Scientist: The target is a DUF3368 domain-containing protein: MPETEELVINTGPLLALIAGIGDLSLLELLYKRVLVPFEVCQEIEAGGSSDFGVSEFRRSNFIEKRSNPLTITPFLRNALDLGEASVIQLALDENIHTAKKDGFGFSMREAISRMQSQGIYLSQKVVDFALKQVNEM

The starting minibinder is: SDEDEEKFMEWAEKFVRKLRKAKSVEDIAQVMKEGDKEMKELTEDHQELAKQVMLLMGYWFLMNLNN

The two are predicted to dock like this:
Amino acid sequence: MPETEELVINTGPLLALIAGIGDLSLLELLYKRVLVPFEVCQEIEAGGSSDFGVSEFRRSNFIEKRSNPLTITPFLRNALDLGEASVIQLALDENIHTAKKDGFGFSMREAISRMQSQGIYLSQKVVDFALKQVNEM
Amino acid sequence: SDEDEEKFMEWAEKFVRKLRKAKSVEDIAQVMKEGDKEMKELTEDHQELAKQVMLLMGYWFLMNLNN
Repeated sequence: MPETEELVINTGPLLALIAGIGDLSLLELLYKRVLVPFEVCQEIEAGGSSDFGVSEFRRSNFIEKRSNPLTITPFLRNALDLGEASVIQLALDENIHTAKKDGFGFSMREAISRMQSQGIYLSQKVVDFALKQVNEM
Repeated sequence: SDEDEEKFMEWAEKFVRKLRKAKSVEDIAQVMKEGDKEMKELTEDHQELAKQVMLLMGYWFLMNLNN
């Protein structure tokens, strides 16, 4: 449980959340801290392949948007692109065990449990449906 | 009613089938848009359930895309 309370997240997953759900508030519900490296912030602000999501990212004040460049070790920079390397480096610098280049840090069952503990109502019918769809019944 | 329940289940299962076929962020965004439009034909109570389904399932497939 404590190991998944903090998240360092890359451009791809952030924009994917905005495109699919419309905002980033789910991250606030699931994690105690959400950090985005300076290098990733620059990539998002530059618009990548489009400008969509920049407004939502800017409005998400719960996200810890780093303002200073990282010192990224050569082995990470040689192995990964800048965004990916910065996510791993920030996680190392902050001693964070959850770094997302892709995907979740926890199961559908755990995500549901966290939403419910924050007061989000989810009907049992929907919970059962979701768990069945991901084979976590 | 039983007919309303069947429509909701058909909507939900179709929504997830479309998500399973998605190969990109753009595909998922399109599935979410279609799901939102199609849920308007459900009862108001089922529309609330559909929003929960879209939240959980849309998020799950989006975050696990191309794993």

Colleague: All the structures and binding outcomes here are computed predictions, not measurements.

Scientist: In the first trial, is the binder with A12I and A29Y a downgrade from the start?

Colleague: Yes, a predicted downgrade. Binder A12, in helix 1, rests against target F129, while A29, in helix 2, grazes target A19. Both replacements are bulkier and may crowd the interface, but the variant has no reliable pose to confirm that.

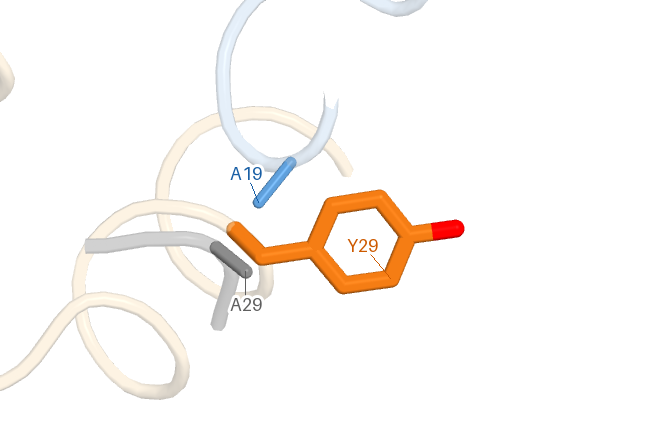
A29Y near target A19, with the old side chain gray, the new one orange and target residues blue. Here and below, any dashes link polar atoms that lie close in one sampled model; the description keeps to bonds found in a majority of the models.

Scientist: L55E with M57S: good idea or bad idea?

Colleague: Bad idea; predicted binding drops. In binder helix 3, L55 contacts target I21, and M57 contacts target A130 and Q133. The new placement is uncertain, but a charge and a short polar side chain probably sacrifice hydrophobic packing.

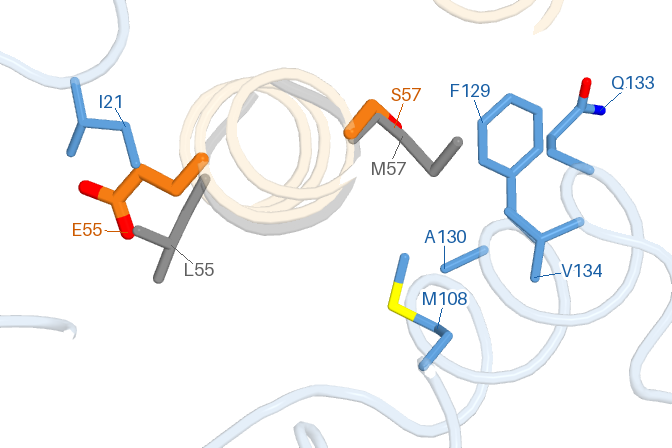
L55E and M57S overlaid on the earlier pose, near target I21, A130 and Q133.

Scientist: How does A12V with R20M rank against the starting design?

Colleague: Below it in predicted binding, with no dependable pose. Binder R20 hydrogen-bonds to both the backbone and side chain of target Q133, which methionine cannot reproduce. Valine also adds bulk beside target F129, so either substitution could be responsible.

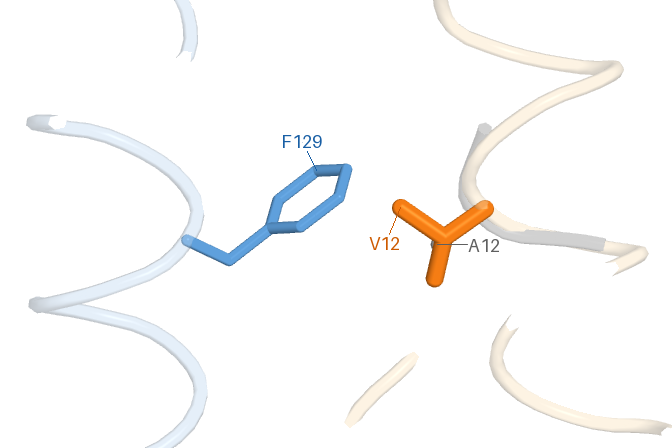
A12V overlaid on the earlier pose, beside target F129.

Scientist: Do F8L and L56G impair binding?

Colleague: Yes, according to the prediction. Binder F8 only brushes target K125, but L56 nestles among target M108, I112, M115 and A130. The new contacts are unresolved; glycine would presumably leave that hydrophobic patch unfilled and loosen the helix.

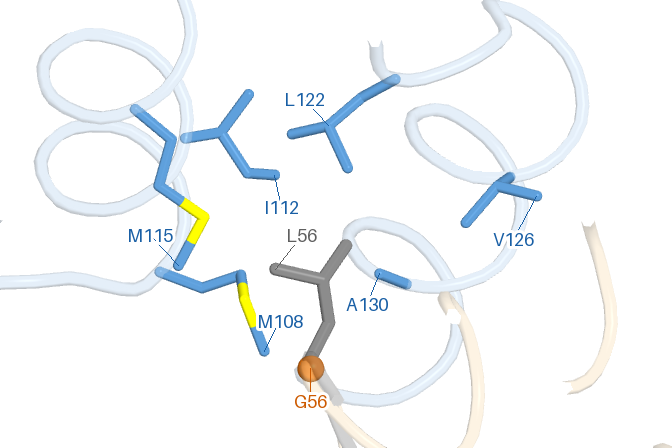
L56G overlaid on the earlier pose, among target M108, I112, M115 and A130.

Scientist: True or false: Q52R with L62Q binds about as well as the start?

Colleague: False; it is predicted to bind worse. Binder Q52 lies against target L122 and V126 and hydrogen-bonds to the backbone of target S123, while L62 touches target A16. The variant cannot be placed reliably. Arginine may be too long for that bond, and glutamine makes a nonpolar contact polar.

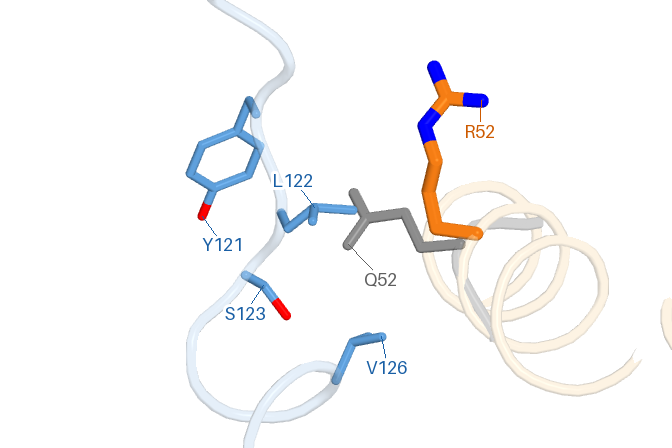
Q52R overlaid on the earlier pose, near target L122, S123 and V126.

Scientist: Should A29D with L62F be considered a downgrade?

Colleague: No, a predicted upgrade, and both substitutions carry forward. The binder shifts: position 29 leaves target A19 for P74, and position 62 leaves target A16 for T73, L92 and I96. Binder M32 now meets target F75, F8 settles against target K125, and Q52 adds a hydrogen bond to target S123. The aromatic ring plausibly suits its largely hydrophobic new surroundings, though its effect cannot be separated from the aspartate's.

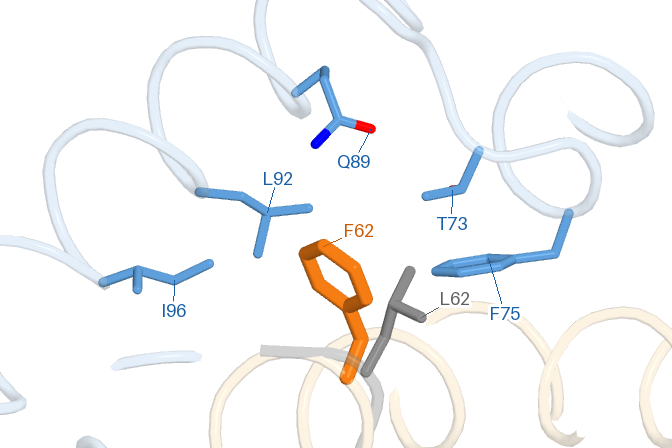
L62F with the old binder overlaid on the new pose, near target T73, L92 and I96.

Scientist: Is M9P with G58A a good idea or a bad one?

Colleague: A bad one; computed binding falls sharply, and no clear pose emerges. Binder M9 leans on target F129, and G58 skims target F75. Proline lacks the backbone hydrogen a helix needs and may distort helix 1, although the alanine could also matter.

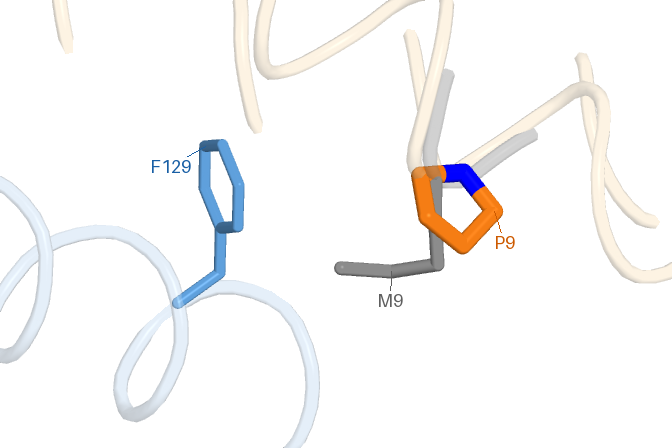
M9P overlaid on the earlier pose, beside target F129.

Scientist: Where does K33E with W60Y rank against the best design so far?

Colleague: Above it in predicted binding, so both are kept. Binder position 33 has no consistent target contact before or after. Binder Y60 retains tryptophan's packing with target M108 and V134, and trades a hydrogen bond to the backbone of target F106 for packing with F106 and S107. Binder L55 and Y59 also gain target L80 and I88, respectively. The smaller ring may help helix 3 settle in.

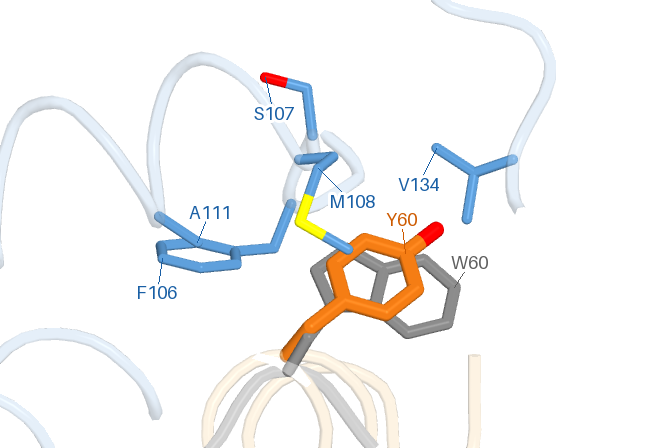
W60Y among target F106, S107, M108 and V134.

Scientist: Does Q52R with L65F weaken binding?

Colleague: Yes, the modelled binding is weaker. Binder R52 still touches target V126 but loses target L122 and the hydrogen bonds to S123. In a binder loop, L65 has a backbone hydrogen bond to target K100, whereas F65 finds no lasting partner. Binder L49 also loses target V126. The missing hydrogen bonds are a likely cost.

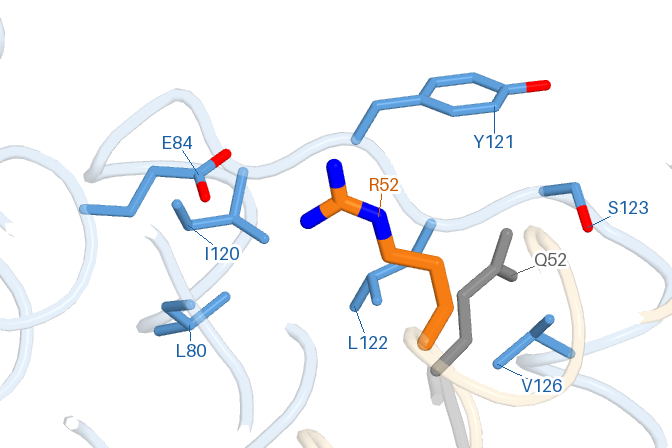
Q52R near target L122, S123 and V126.

Scientist: Suppose I claim that V53I with M57R leaves binding about equal. True or false?

Colleague: False; it is predicted to be far worse. Binder V53 fits against target V126 and F129, and M57 against target M108, A130 and Q133. With no trustworthy new pose, I can only infer that a charge, extra bulk or both suit this mostly nonpolar surface poorly.

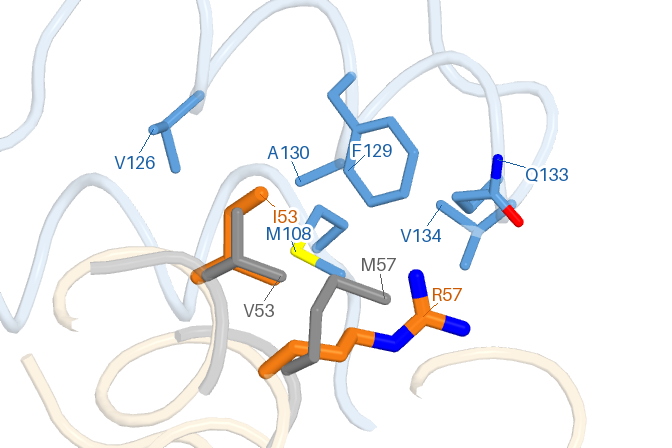
V53I and M57R overlaid on the earlier pose, near target M108, V126, F129 and A130.

Scientist: Is Y59F with N64S a step down?

Colleague: Yes, a predicted step down. Binder F59 keeps target I88, F106, A111 and M115 and adds L76, L80 and R114. However, binder N64 packs against target F106 and hydrogen-bonds to its backbone, while the shorter serine hardly reaches it. Losing that bond, or the tyrosine hydroxyl, may outweigh the wider packing.

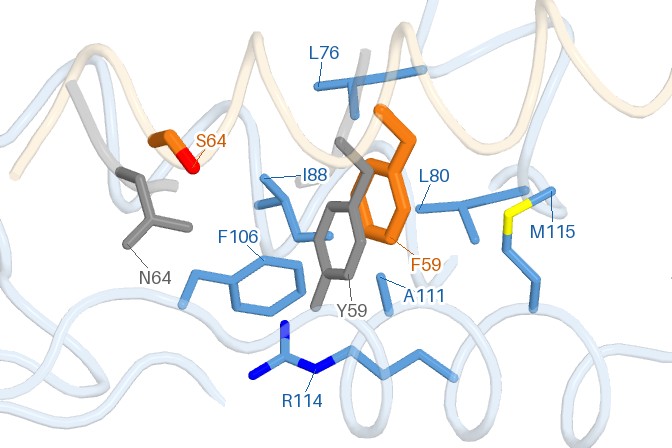
Y59F and N64S among target I88, F106, R114 and M115.

Scientist: What about A12R with L49T, good idea or bad?

Colleague: Bad; expected binding drops steeply, and the placement is uncertain. Binder A12 faces target F129, and L49 covers target K125 and V126. Threonine offers less hydrophobic surface, while arginine brings bulk and positive charge near the target's lysine. Every enlargement of binder A12 has fared worse, though always alongside another substitution.

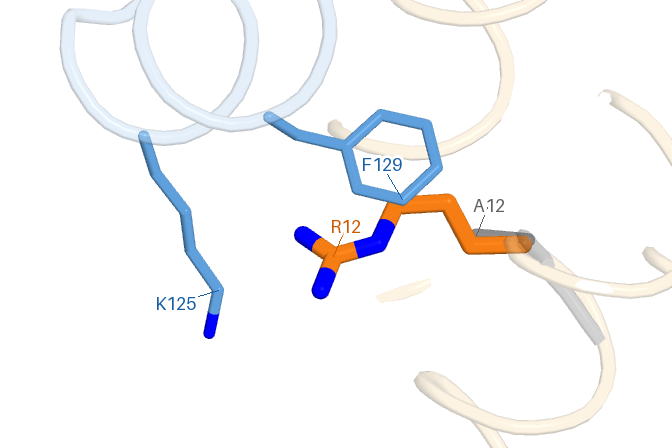
A12R overlaid on the earlier pose, near target K125 and F129.

Scientist: How should M32S with D36F be ranked against the best design so far?

Colleague: Far above it in the predictions, and both carry forward. Binder D36 has no stable partner, but F36 lies against target N78. Binder S32 keeps target F75 and adds P74. Nearby, binder I28 reaches target F75, D29 hydrogen-bonds to target T73, and E33 meets target P74. A smaller side chain paired with a broad ring may let helix 2 lie more closely along this stretch.

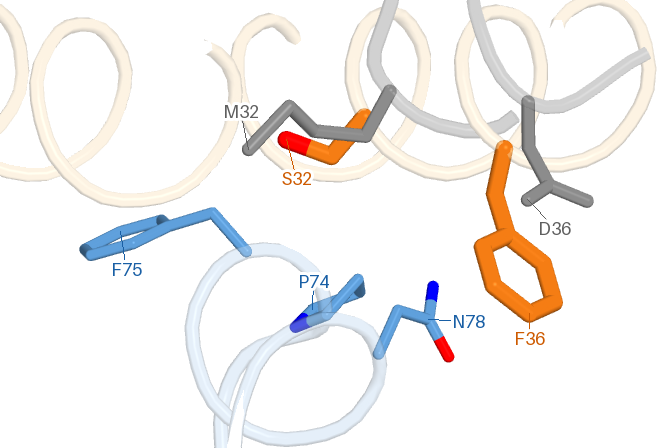
M32S and D36F beside target P74, F75 and N78.

Scientist: Do Q52F and Y60I hurt binding?

Colleague: Yes, severely, by the prediction. Phenylalanine cannot make binder Q52's side-chain hydrogen bonds to target S123, and isoleucine lacks the flat ring that binder Y60 lays across target S107, M108 and V134. Either loss could matter, but the variant's contacts remain unclear.

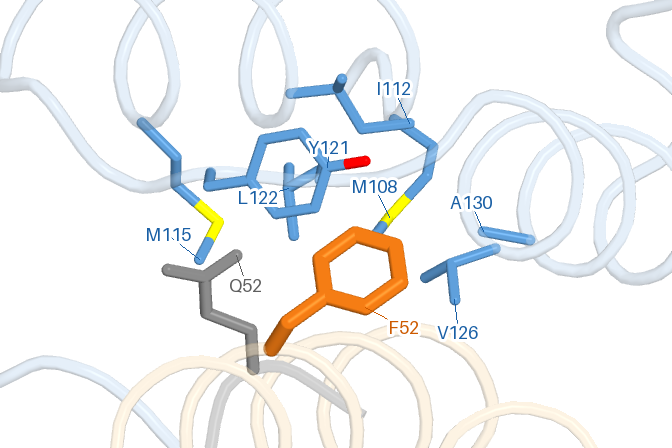
Q52F near target Y121, L122 and V126.

Scientist: True or false: D29I with Y59T roughly matches the best design so far?

Colleague: False; its computed binding is far worse, and the pose shifts. Binder I29 loses aspartate's contacts with target T73 and P74. Binder Y59 touches target F75, I88, L92, F106, A111, R114 and M115 and hydrogen-bonds to R114; threonine retains only M115. Binder E33 also loses target P74, a salt bridge to R77 and a hydrogen bond to N78. Helices 2 and 3 both appear to lose their anchoring.

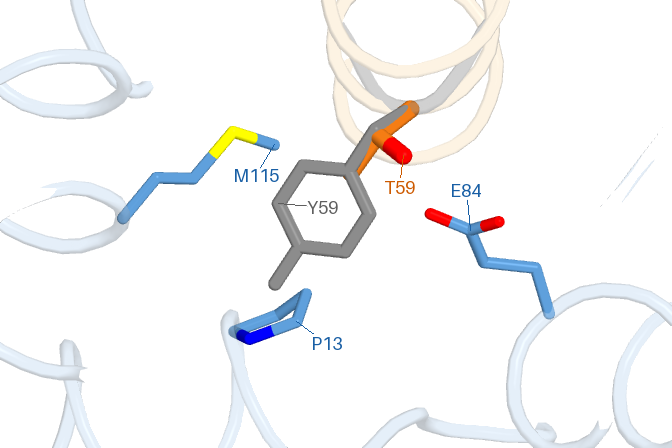
Y59T with the old binder overlaid on the new pose, near target P13, E84 and M115.

Scientist: Would L56I with F62H count as a downgrade?

Colleague: Yes, as modelled. Binder position 56 still touches target M108, A111, I112 and L122, and position 62 still touches target F75 and L92, so those contacts do not explain it. Elsewhere, binder E33 loses its bond to target N78, M54 loses target F75, and L55 exchanges target I120 for L76 and A79. Isoleucine's branching or histidine's polarity may disturb the fit.

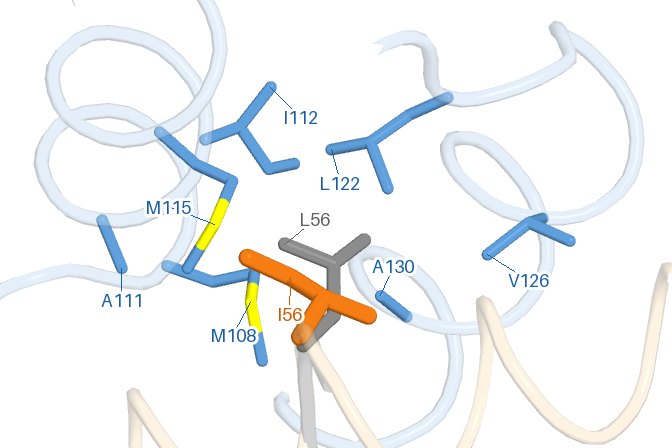
L56I among target M108, A111, I112 and L122.

Scientist: R20F with K51A: good or bad for binding?

Colleague: Bad; predicted affinity falls a long way. Binder position 51 keeps its contact with target A79. Binder F20, however, merely grazes target Q133 and V134, without arginine's hydrogen bonds to Q133. That seems the likelier cause, and it fits the earlier trial containing R20M.

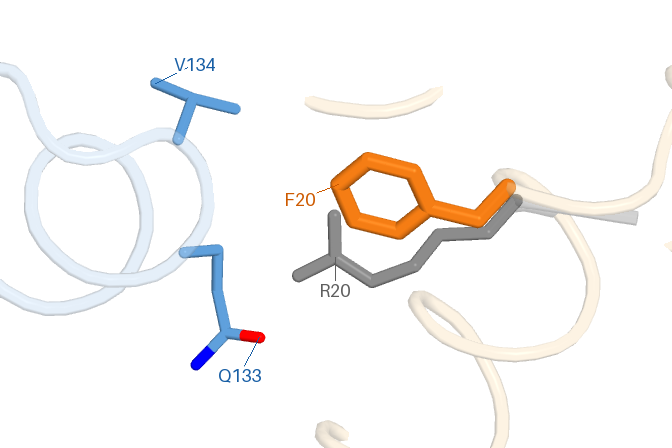
R20F beside target Q133 and V134.

Scientist: Where does M54R with Y59H stand against the best design so far?

Colleague: Far below it in predicted binding, with no convincing pose. Binder M54 rests on target F75, and Y59 fills the largely hydrophobic site around target I88, F106 and M115. A charged side chain and a smaller, more polar ring probably serve those surfaces poorly.

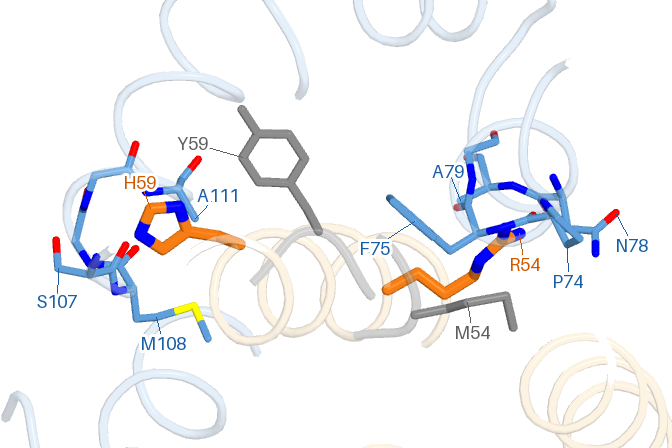
M54R and Y59H overlaid on the earlier pose, near target F75, A79 and A111.

Scientist: Which design is best overall?

Colleague: The one carrying A29D, M32S, K33E, D36F, W60Y and L62F. It is predicted to bind far better than the start, with a confidently modelled interface. Its sequence is: SDEDEEKFMEWAEKFVRKLRKAKSVEDIDQVSEEGFKEMKELTEDHQELAKQVMLLMGYYFFMNLNN

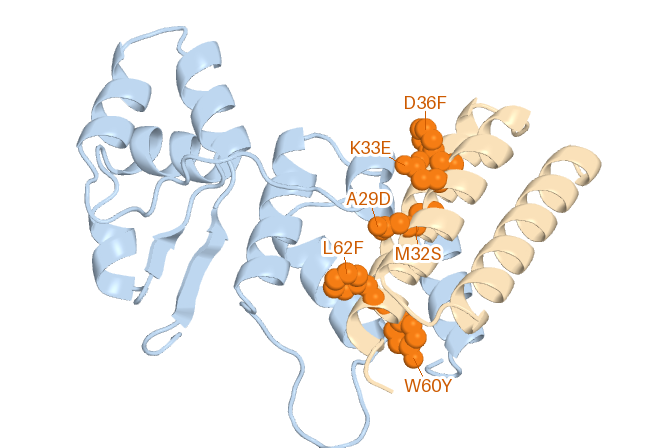
The final complex, with the target pale blue, the binder pale orange and side chains that differ from the start as orange spheres.

Scientist: So what does this target want from a binder?

Colleague: The predictions favor a hydrophobic face on binder helix 3. V53, M54, L55, L56 and M57 supply nonpolar packing, Y59 reaches between target I88, F106 and M115, Y60 covers target M108 and V134, and F62 meets target F75 and L92. Around these, they favor hydrogen bonds from binder R20 to target Q133, Q52 to target S123, and N64 to target F106.

On binder helix 2, they favor acidic D29 and E33, small S32 and aromatic F36 along target T73 to N78. On helix 1, they favor keeping A12 small against target F129.

Because the substitutions come in pairs, each individual preference is an inference. Together, the predictions argue against putting charge or polarity on the hydrophobic face, shrinking binder Y59, introducing proline or glycine into the helices, and giving up hydrogen bonds merely for bulk.